Designing a minibinder against a gammaproteobacterial enoyl-CoA hydratase

An arginine on a loop stands out at this site, a positive charge close to greasy methionine and leucine side chains. It belongs to the target, 3-alpha,7-alpha,12-alpha-trihydroxy-5-beta-cholest-24-enoyl-CoA hydratase from Gammaproteobacteria.

Target sequence: MPITQDDVSAALAGESEEVPGNYSDRDSLLYAVAIGMGKDPLDSKELEYVCETLGNRVVPSAASVLTRASRSGANPVRDLTSKMNYVMLLHGEQRLTVHQPLPPAANTLISNRVTGVYDKGEGKGALVTSETLVKLDDGSPLYTVGSTMFYRGDGGFGGSADGAPVPHPIPDREPDVVCELSQRDDQAMVYALCGDRNPLHRDPGIAKQAGFDMPILHGLCSYGIACHAVLKTMCDYDQTRMKSFDVRFSAPVFPGETHLVEMWQDGDVVSFRTRIKERDIIAINNGRCQLDAS

Starting minibinder, 79 residues: MAFRELDEDDEEDAEEFVEEFEKELPEAKKELKEYMKKHPEYFSDDGYYDPDDFEEQMQNMLMELANAVYFKLLEEREE

This is the structural model for those sequences.
């Protein structure tokens, strides 16, 4: 049954319950290792992310795994999407806004909201944009994680496509820098310990049913690898410079493949994409990272 | 284009892609859903089953599967 404009109005007006959450320094360190940091044991700046006695820095993209509610609560995103056709659901975009540097461990307050519902037309689907706001327990904002979900079966409810997210353009010139990052053959086994237990990434039988000869890497692991590359090459490993990190996903990645993160800097904006060296395909596209003014 | 929207100027190609996607996806989703139902304890935070949390995790995992199949099919058509 299609959603209605009343459903959309209720979602946009919906109240989110602030629920408690937390993450530990172990969670932060595990994430950094799980995206492949620490491979060069003599890189003193990188070591500040993987060894707590050498530094207490947290990779900003860790927000994707550190958002851990201690309980369920009222959630207008879930209330809307429970009425939508999840069979045809795609995750189009991942966004991050950093409000302050992530501490190694925190007690948090977590809330969710629908920020937009866009009607692309009957047969063309609907987009739902949402945000998860995470605050420290003193109430100060820590980060906001955003997503765009594409519900291909839910268009034609009478809404507008105006204001829907558009892809960030990659500049039409050679990259200013390319950062090559390799990954472990067992990368997905390590990354799953951060919380994503989807068998698509570890069970060959499930991967085969999806038409893959082996399990694929988590898209959010590739997101973290891209974040590492930008942090390394454009931020000199200073995470306090990174204010946003937005991508679109565009191809599956297999564990053990090599990421070529291509970057363009125009003022305080880094545009980027990830090319998989072995197959010459783009796995992450339309990347946008806002840097702090230097 | 990272999240490829089908080209509006090529309606025949768009229809063929949607048909192929709709053909392949349901079988893969059925298998994943059955796996998750057999092992609900693997997909709950801290190993404790919470029906609301389980349903949200199932939808997220089905979404990741749909993404994977979608982009695999796009890659095949670009060859």

All structures and outcomes here are computed rather than measured, so real binding may differ. Each mutant is built on the best design so far, the incumbent, and compared with it.

The first mutant is Val18Asp, in the binder's first helix. The starting design has no reliable placement on the target, so the valine has no contacts to report. The change leaves the predicted hold tighter, and this mutant becomes the incumbent. Asp18 forms a salt bridge with that loop arginine, target Arg152, and the charge pairing probably helps locate the helix.

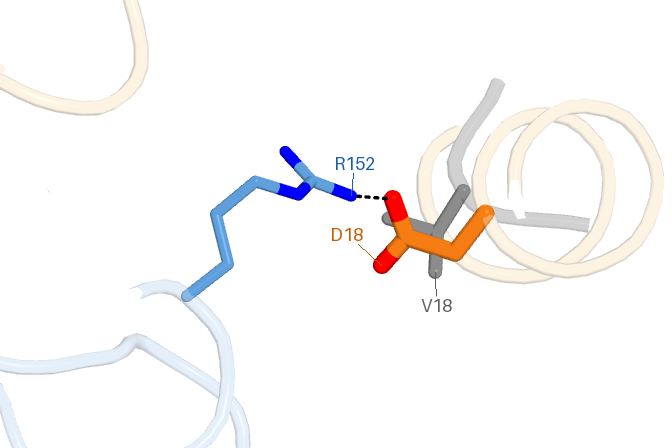
Val18Asp beside target Arg152, with the old side chain gray, the new one orange and target residues blue. Here and below, any dashes link polar atoms that lie close in one sampled model; the text counts only contacts that most of the models share.

Glu5Gly and Leu6Val alter the binder's N-terminal loop. Both original residues make backbone hydrogen bonds to target Lys120 and rest against Phe150; Glu5 also pairs with Arg152, while Leu6 touches Leu127 and Arg248. Engineered into the incumbent, the changes roughly preserve predicted binding and are not kept. Gly5 only grazes the target, but Val6 retains most of the leucine's contacts and binder Arg4 gains a backbone hydrogen bond to target Arg152, which may compensate.

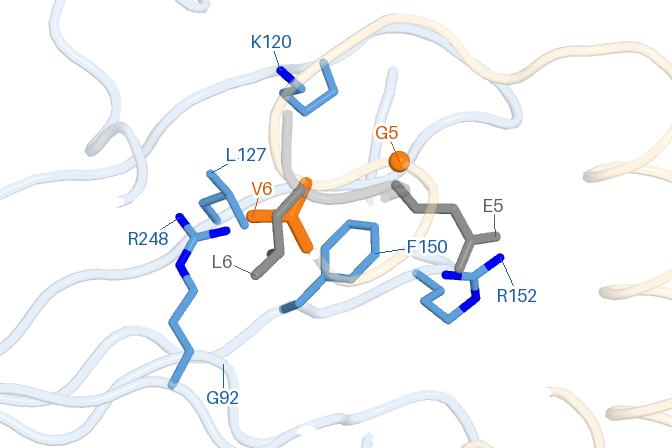
Leu6Val and Glu5Gly with target Lys120, Leu127, Phe150, Arg152 and Arg248.

Glu31Asp, Ala66Ile and Phe71Met span both helices. Glu31 touches target Gln209, Ala66 grazes Leu89 and Leu90, and Phe71 lies along Phe249 through Pro252. Predicted binding moves downward, so the incumbent stays. The mutant cannot be placed reliably, leaving no contacts to show which change is responsible.

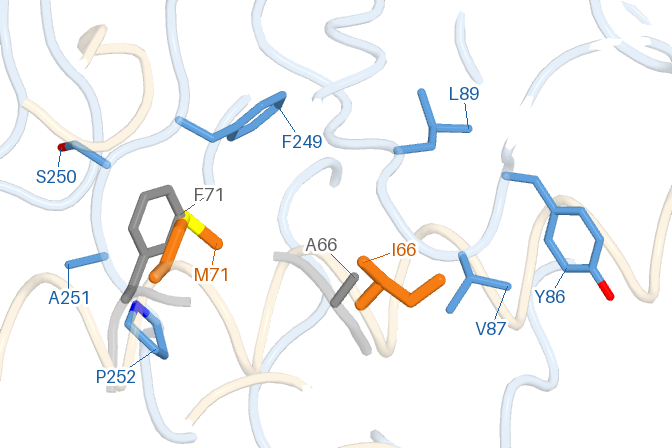
Phe71Met and Ala66Ile with target Tyr86, Val87, Leu89 and Phe249 through Pro252.

Leu6Glu comes paired with Lys29Leu. Leu6 sits against target Leu127, Phe150 and Arg248, while Lys29, in the first helix, hydrogen bonds to the backbone of target Tyr86 and Val87. The variant shows poorer predicted binding and is dropped. Glu6 only brushes target Lys120 and Lys124, and binder Glu5 loses its contacts too. Leu29 still touches target Val87, but its side chain cannot donate hydrogen bonds. Either the charge at a greasy spot or the missing bonds could be to blame.

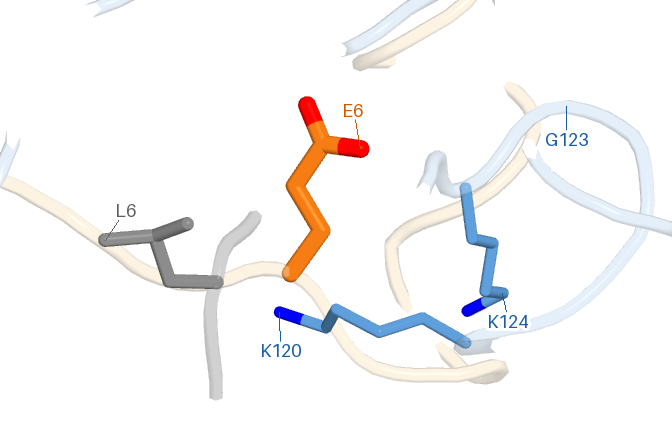
Leu6Glu with target Lys120, Gly123 and Lys124, the old binder overlaid on the new pose.

Gln57Lys replaces a second-helix residue with no lasting target contact. The change seems to do little to predicted binding and is not kept. Lys57 finds no steady partner either. Binder Asp9 and Glu11 let go of target Lys124, apparently at little cost.

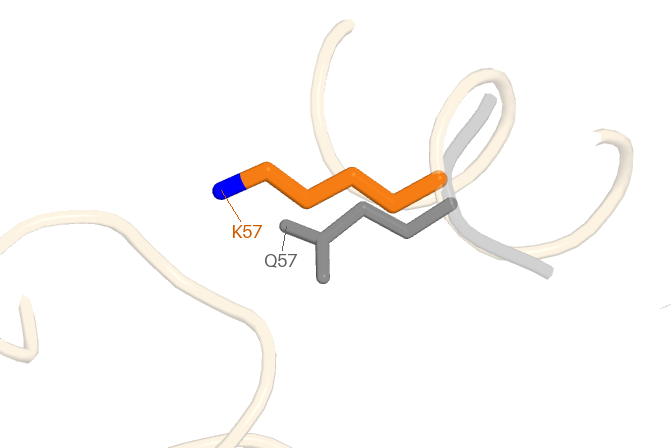
Gln57Lys, with no target residue near enough to draw.

Leu6Asp and Phe71Val replace the leucine beside target Leu127 and Phe150 and the ring along Phe249 through Pro252. Together they greatly weaken predicted binding and are discarded. No reliable placement remains. An acid may suit position 6 poorly, as the glutamate also suggested, and valine may be too short at 71, but the effects cannot be separated.

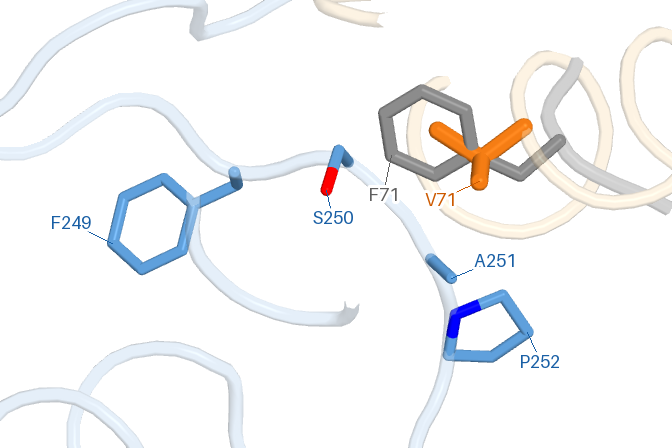
Phe71Val with target Phe249, Ser250, Ala251 and Pro252.

Next are Phe3Ile and Pro26Leu. Phe3, in the N-terminal loop, touches target Leu90, Gly92 and Phe249, while Pro26, in the first helix, has no steady partner. The predicted hold is tighter, and both changes enter the incumbent. Ile3 merely grazes target Asn285, and Leu26 stays off the interface. Binder Glu5 shifts to target Pro167, binder Asp9 pairs with target Arg152, and binder Phe21 reaches target Leu90. Removing a proline may steady the helix, though the contacts do not settle the cause.

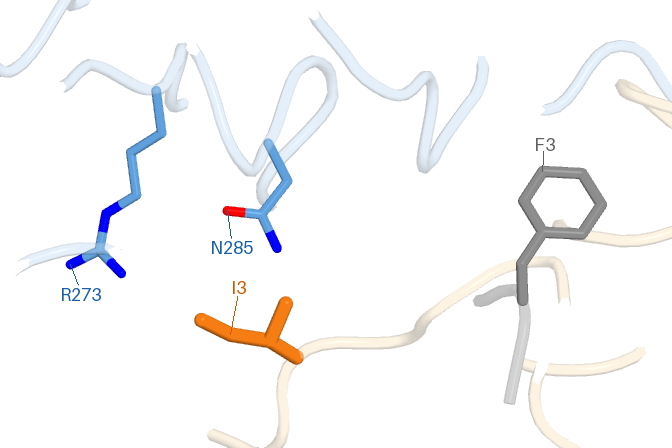
Phe3Ile with target Arg273 and Asn285, the old binder overlaid on the new pose.

Phe21Ile, Phe43Leu and Val69Thr come together. Phe21 lies against target Met88, Leu90 and Arg152, the loop residue Phe43 against target Arg197, and Val69 against target Ala210. Built into the incumbent, they loosen predicted binding sharply and are dropped. The binder again lacks a dependable placement. Losing two aromatic rings and making a valine polar plausibly removes too much nonpolar contact.

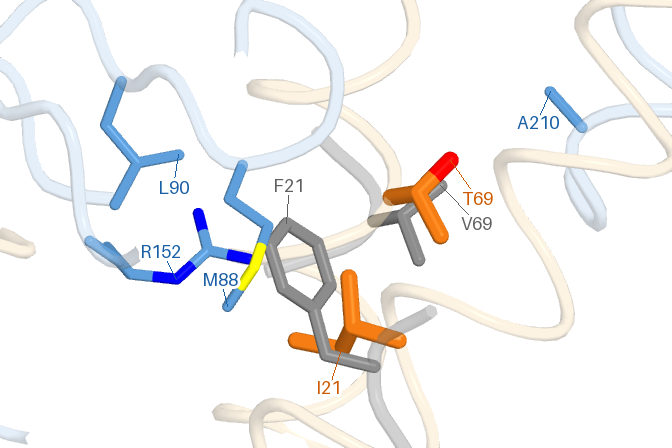
Phe21Ile and Val69Thr with target Met88, Leu90, Arg152 and Ala210.

Another mutant combines Ala14Arg in the first helix with Ala66Asn and Lys72Arg in the second. Ala14 grazes target Arg152, Ala66 grazes Val87, Leu89 and Leu90, and Lys72 rests on Gly211 and Phe212. Predicted binding moves upward, and all three are carried forward. Each new side chain hydrogen bonds to target backbone: Arg14 at Gly123 and Arg152, Asn66 at Tyr86, Val87 and Leu89, and Arg72 at Ala210. Together these bonds probably outweigh any repulsion between binder Arg14 and target Arg152.

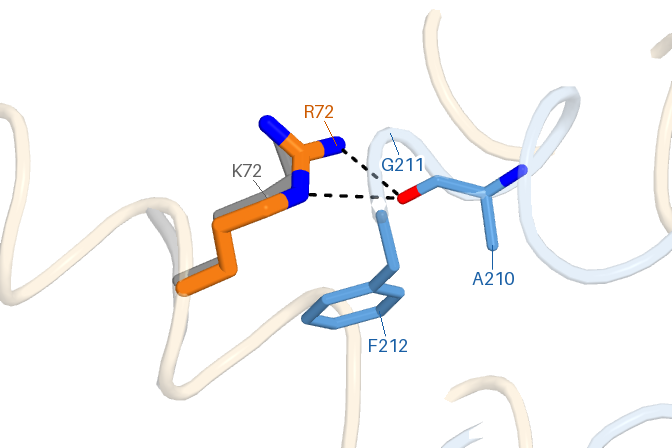
Lys72Arg with target Ala210, Gly211 and Phe212.

Asn60Phe and Tyr70Phe both lie in the second helix, where Asn60 has no steady contact and Tyr70 leans on target Leu90 and Arg152. The variant shows essentially unchanged predicted binding, so the incumbent stands. Phe60 only skims target Asp196 and Leu220. Phe70 keeps the tyrosine's partners, suggesting that the hydroxyl contributes little.

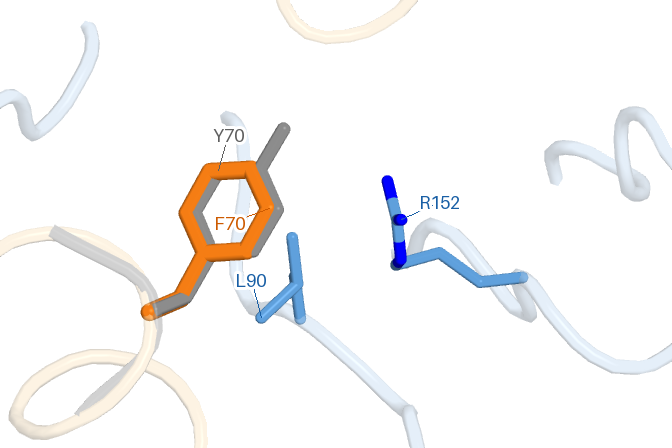
Tyr70Phe with target Leu90 and Arg152.

Ala2Ser and Arg4Tyr return to the N-terminal loop. Ala2 grazes target Arg248, and Arg4 has no lasting partner. The changes seem to do next to nothing for modelled binding and are not kept. Ser2 behaves like the alanine, while Tyr4 settles among target residues including Leu127, Phe150 and Arg248. Binder Arg14 loses its hydrogen bond to target Arg152, which might offset the gain, but the contacts give no clear explanation.

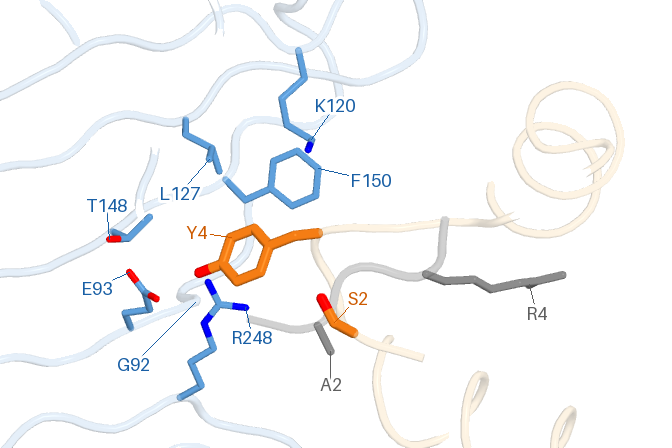
Arg4Tyr and Ala2Ser with target Lys120, Leu127, Phe150 and Arg248, the old binder overlaid on the new pose.

Phe71Leu, on its own, replaces the ring now touching target Phe249, Ser250 and Ala251. It leaves predicted binding about unchanged, and Phe71 stays. Leu71 covers the same stretch plus target Pro252, so this position apparently does not require an aromatic ring.

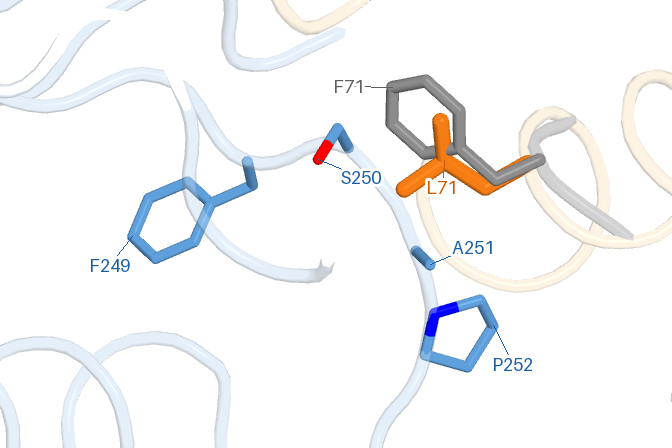
Phe71Leu with target Phe249 through Pro252.

Glu22Lys and Glu31Ala remove two acids from the first helix. Glu22 rests on target Val87 and Met88, and Glu31 now touches Ile206. The pair leaves the predicted hold tighter and joins the incumbent. Lys22 keeps the same partners, Ala31 meets target Gln209, and binder Arg14 and Tyr35 pick up target Lys124 and Asp203, respectively. Reducing this acidic binder's negative charge may help, although neither new residue forms a salt bridge with the target.

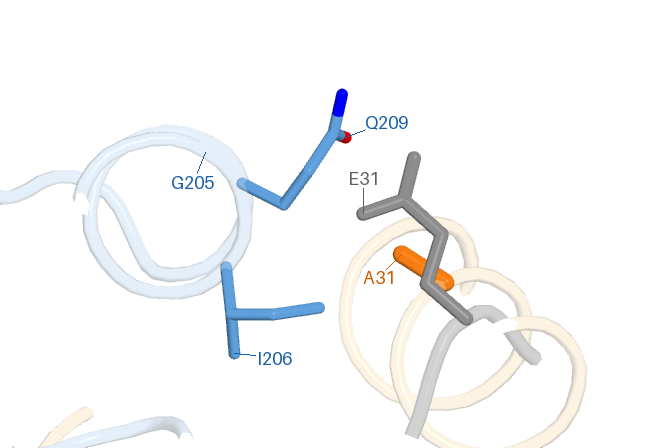
Glu31Ala with target Gly205, Ile206 and Gln209.

Ala68Ile and Val69Lys change neighbors in the second helix, which touch target Phe212 and Ala210, respectively. Engineered into the incumbent, they greatly loosen predicted binding and are discarded. Ile68 adds target Ile216 and Pro252, and Lys69 hydrogen bonds to the target's Ala210 backbone. However, binder Lys22, Ala28 and Tyr35 lose contact with target Val87, Gln209 and Asp203. The extra bulk may lever the first helix away.

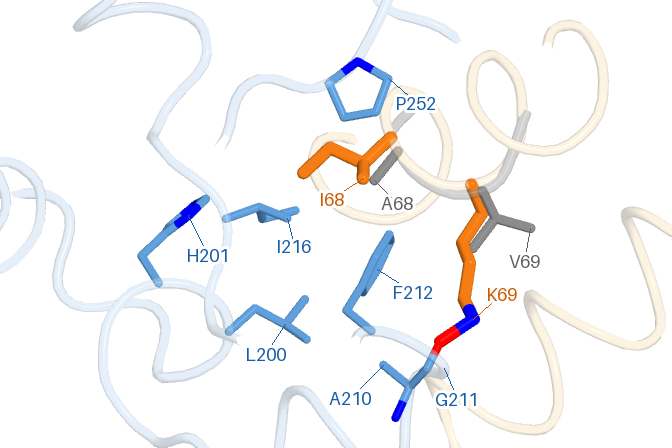
Ala68Ile and Val69Lys with target Ala210, Phe212, Ile216 and Pro252.

The best design overall is therefore the Glu22Lys and Glu31Ala mutant, which also carries Val18Asp, Phe3Ile, Pro26Leu, Ala14Arg, Ala66Asn and Lys72Arg. It is predicted to bind far better than the start, with a confidently modelled interface.

Final sequence: MAIRELDEDDEEDREEFDEEFKKELLEAKKALKEYMKKHPEYFSDDGYYDPDDFEEQMQNMLMELNNAVYFRLLEEREE

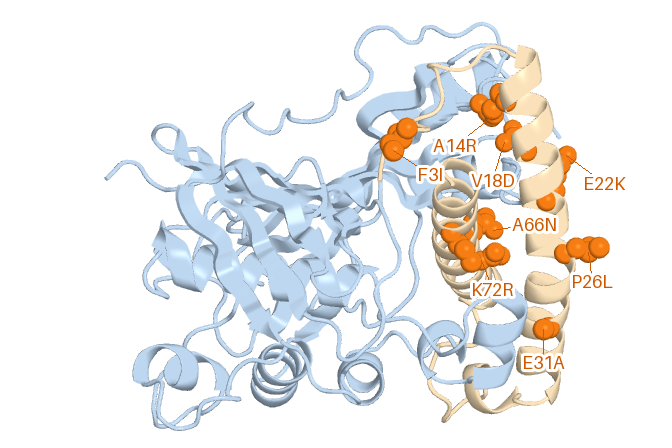
The final complex, with the target pale blue, the binder pale orange and side chains that differ from the start as orange spheres.

The predictions favor an acid at binder position 18 facing target Arg152, the only gain traced to a single change. Nearby, they favor rings at 21 and 70 against target Leu90, and phenylalanine or leucine at 71 along target Phe249 through Ala251. They also favor side chains that hydrogen bond to target backbone, namely Arg14, Lys29, Asn66 and Arg72, along with lysine and alanine in place of the acids at 22 and 31. Most of that evidence comes from combined changes.

With the same caution, the predictions argue against an acid at binder position 6, against trimming several nonpolar contacts at once, and against enlarging 68 and 69 together. There they favor small nonpolar side chains beside target Ala210 and Phe212, even though larger ones make more local contact.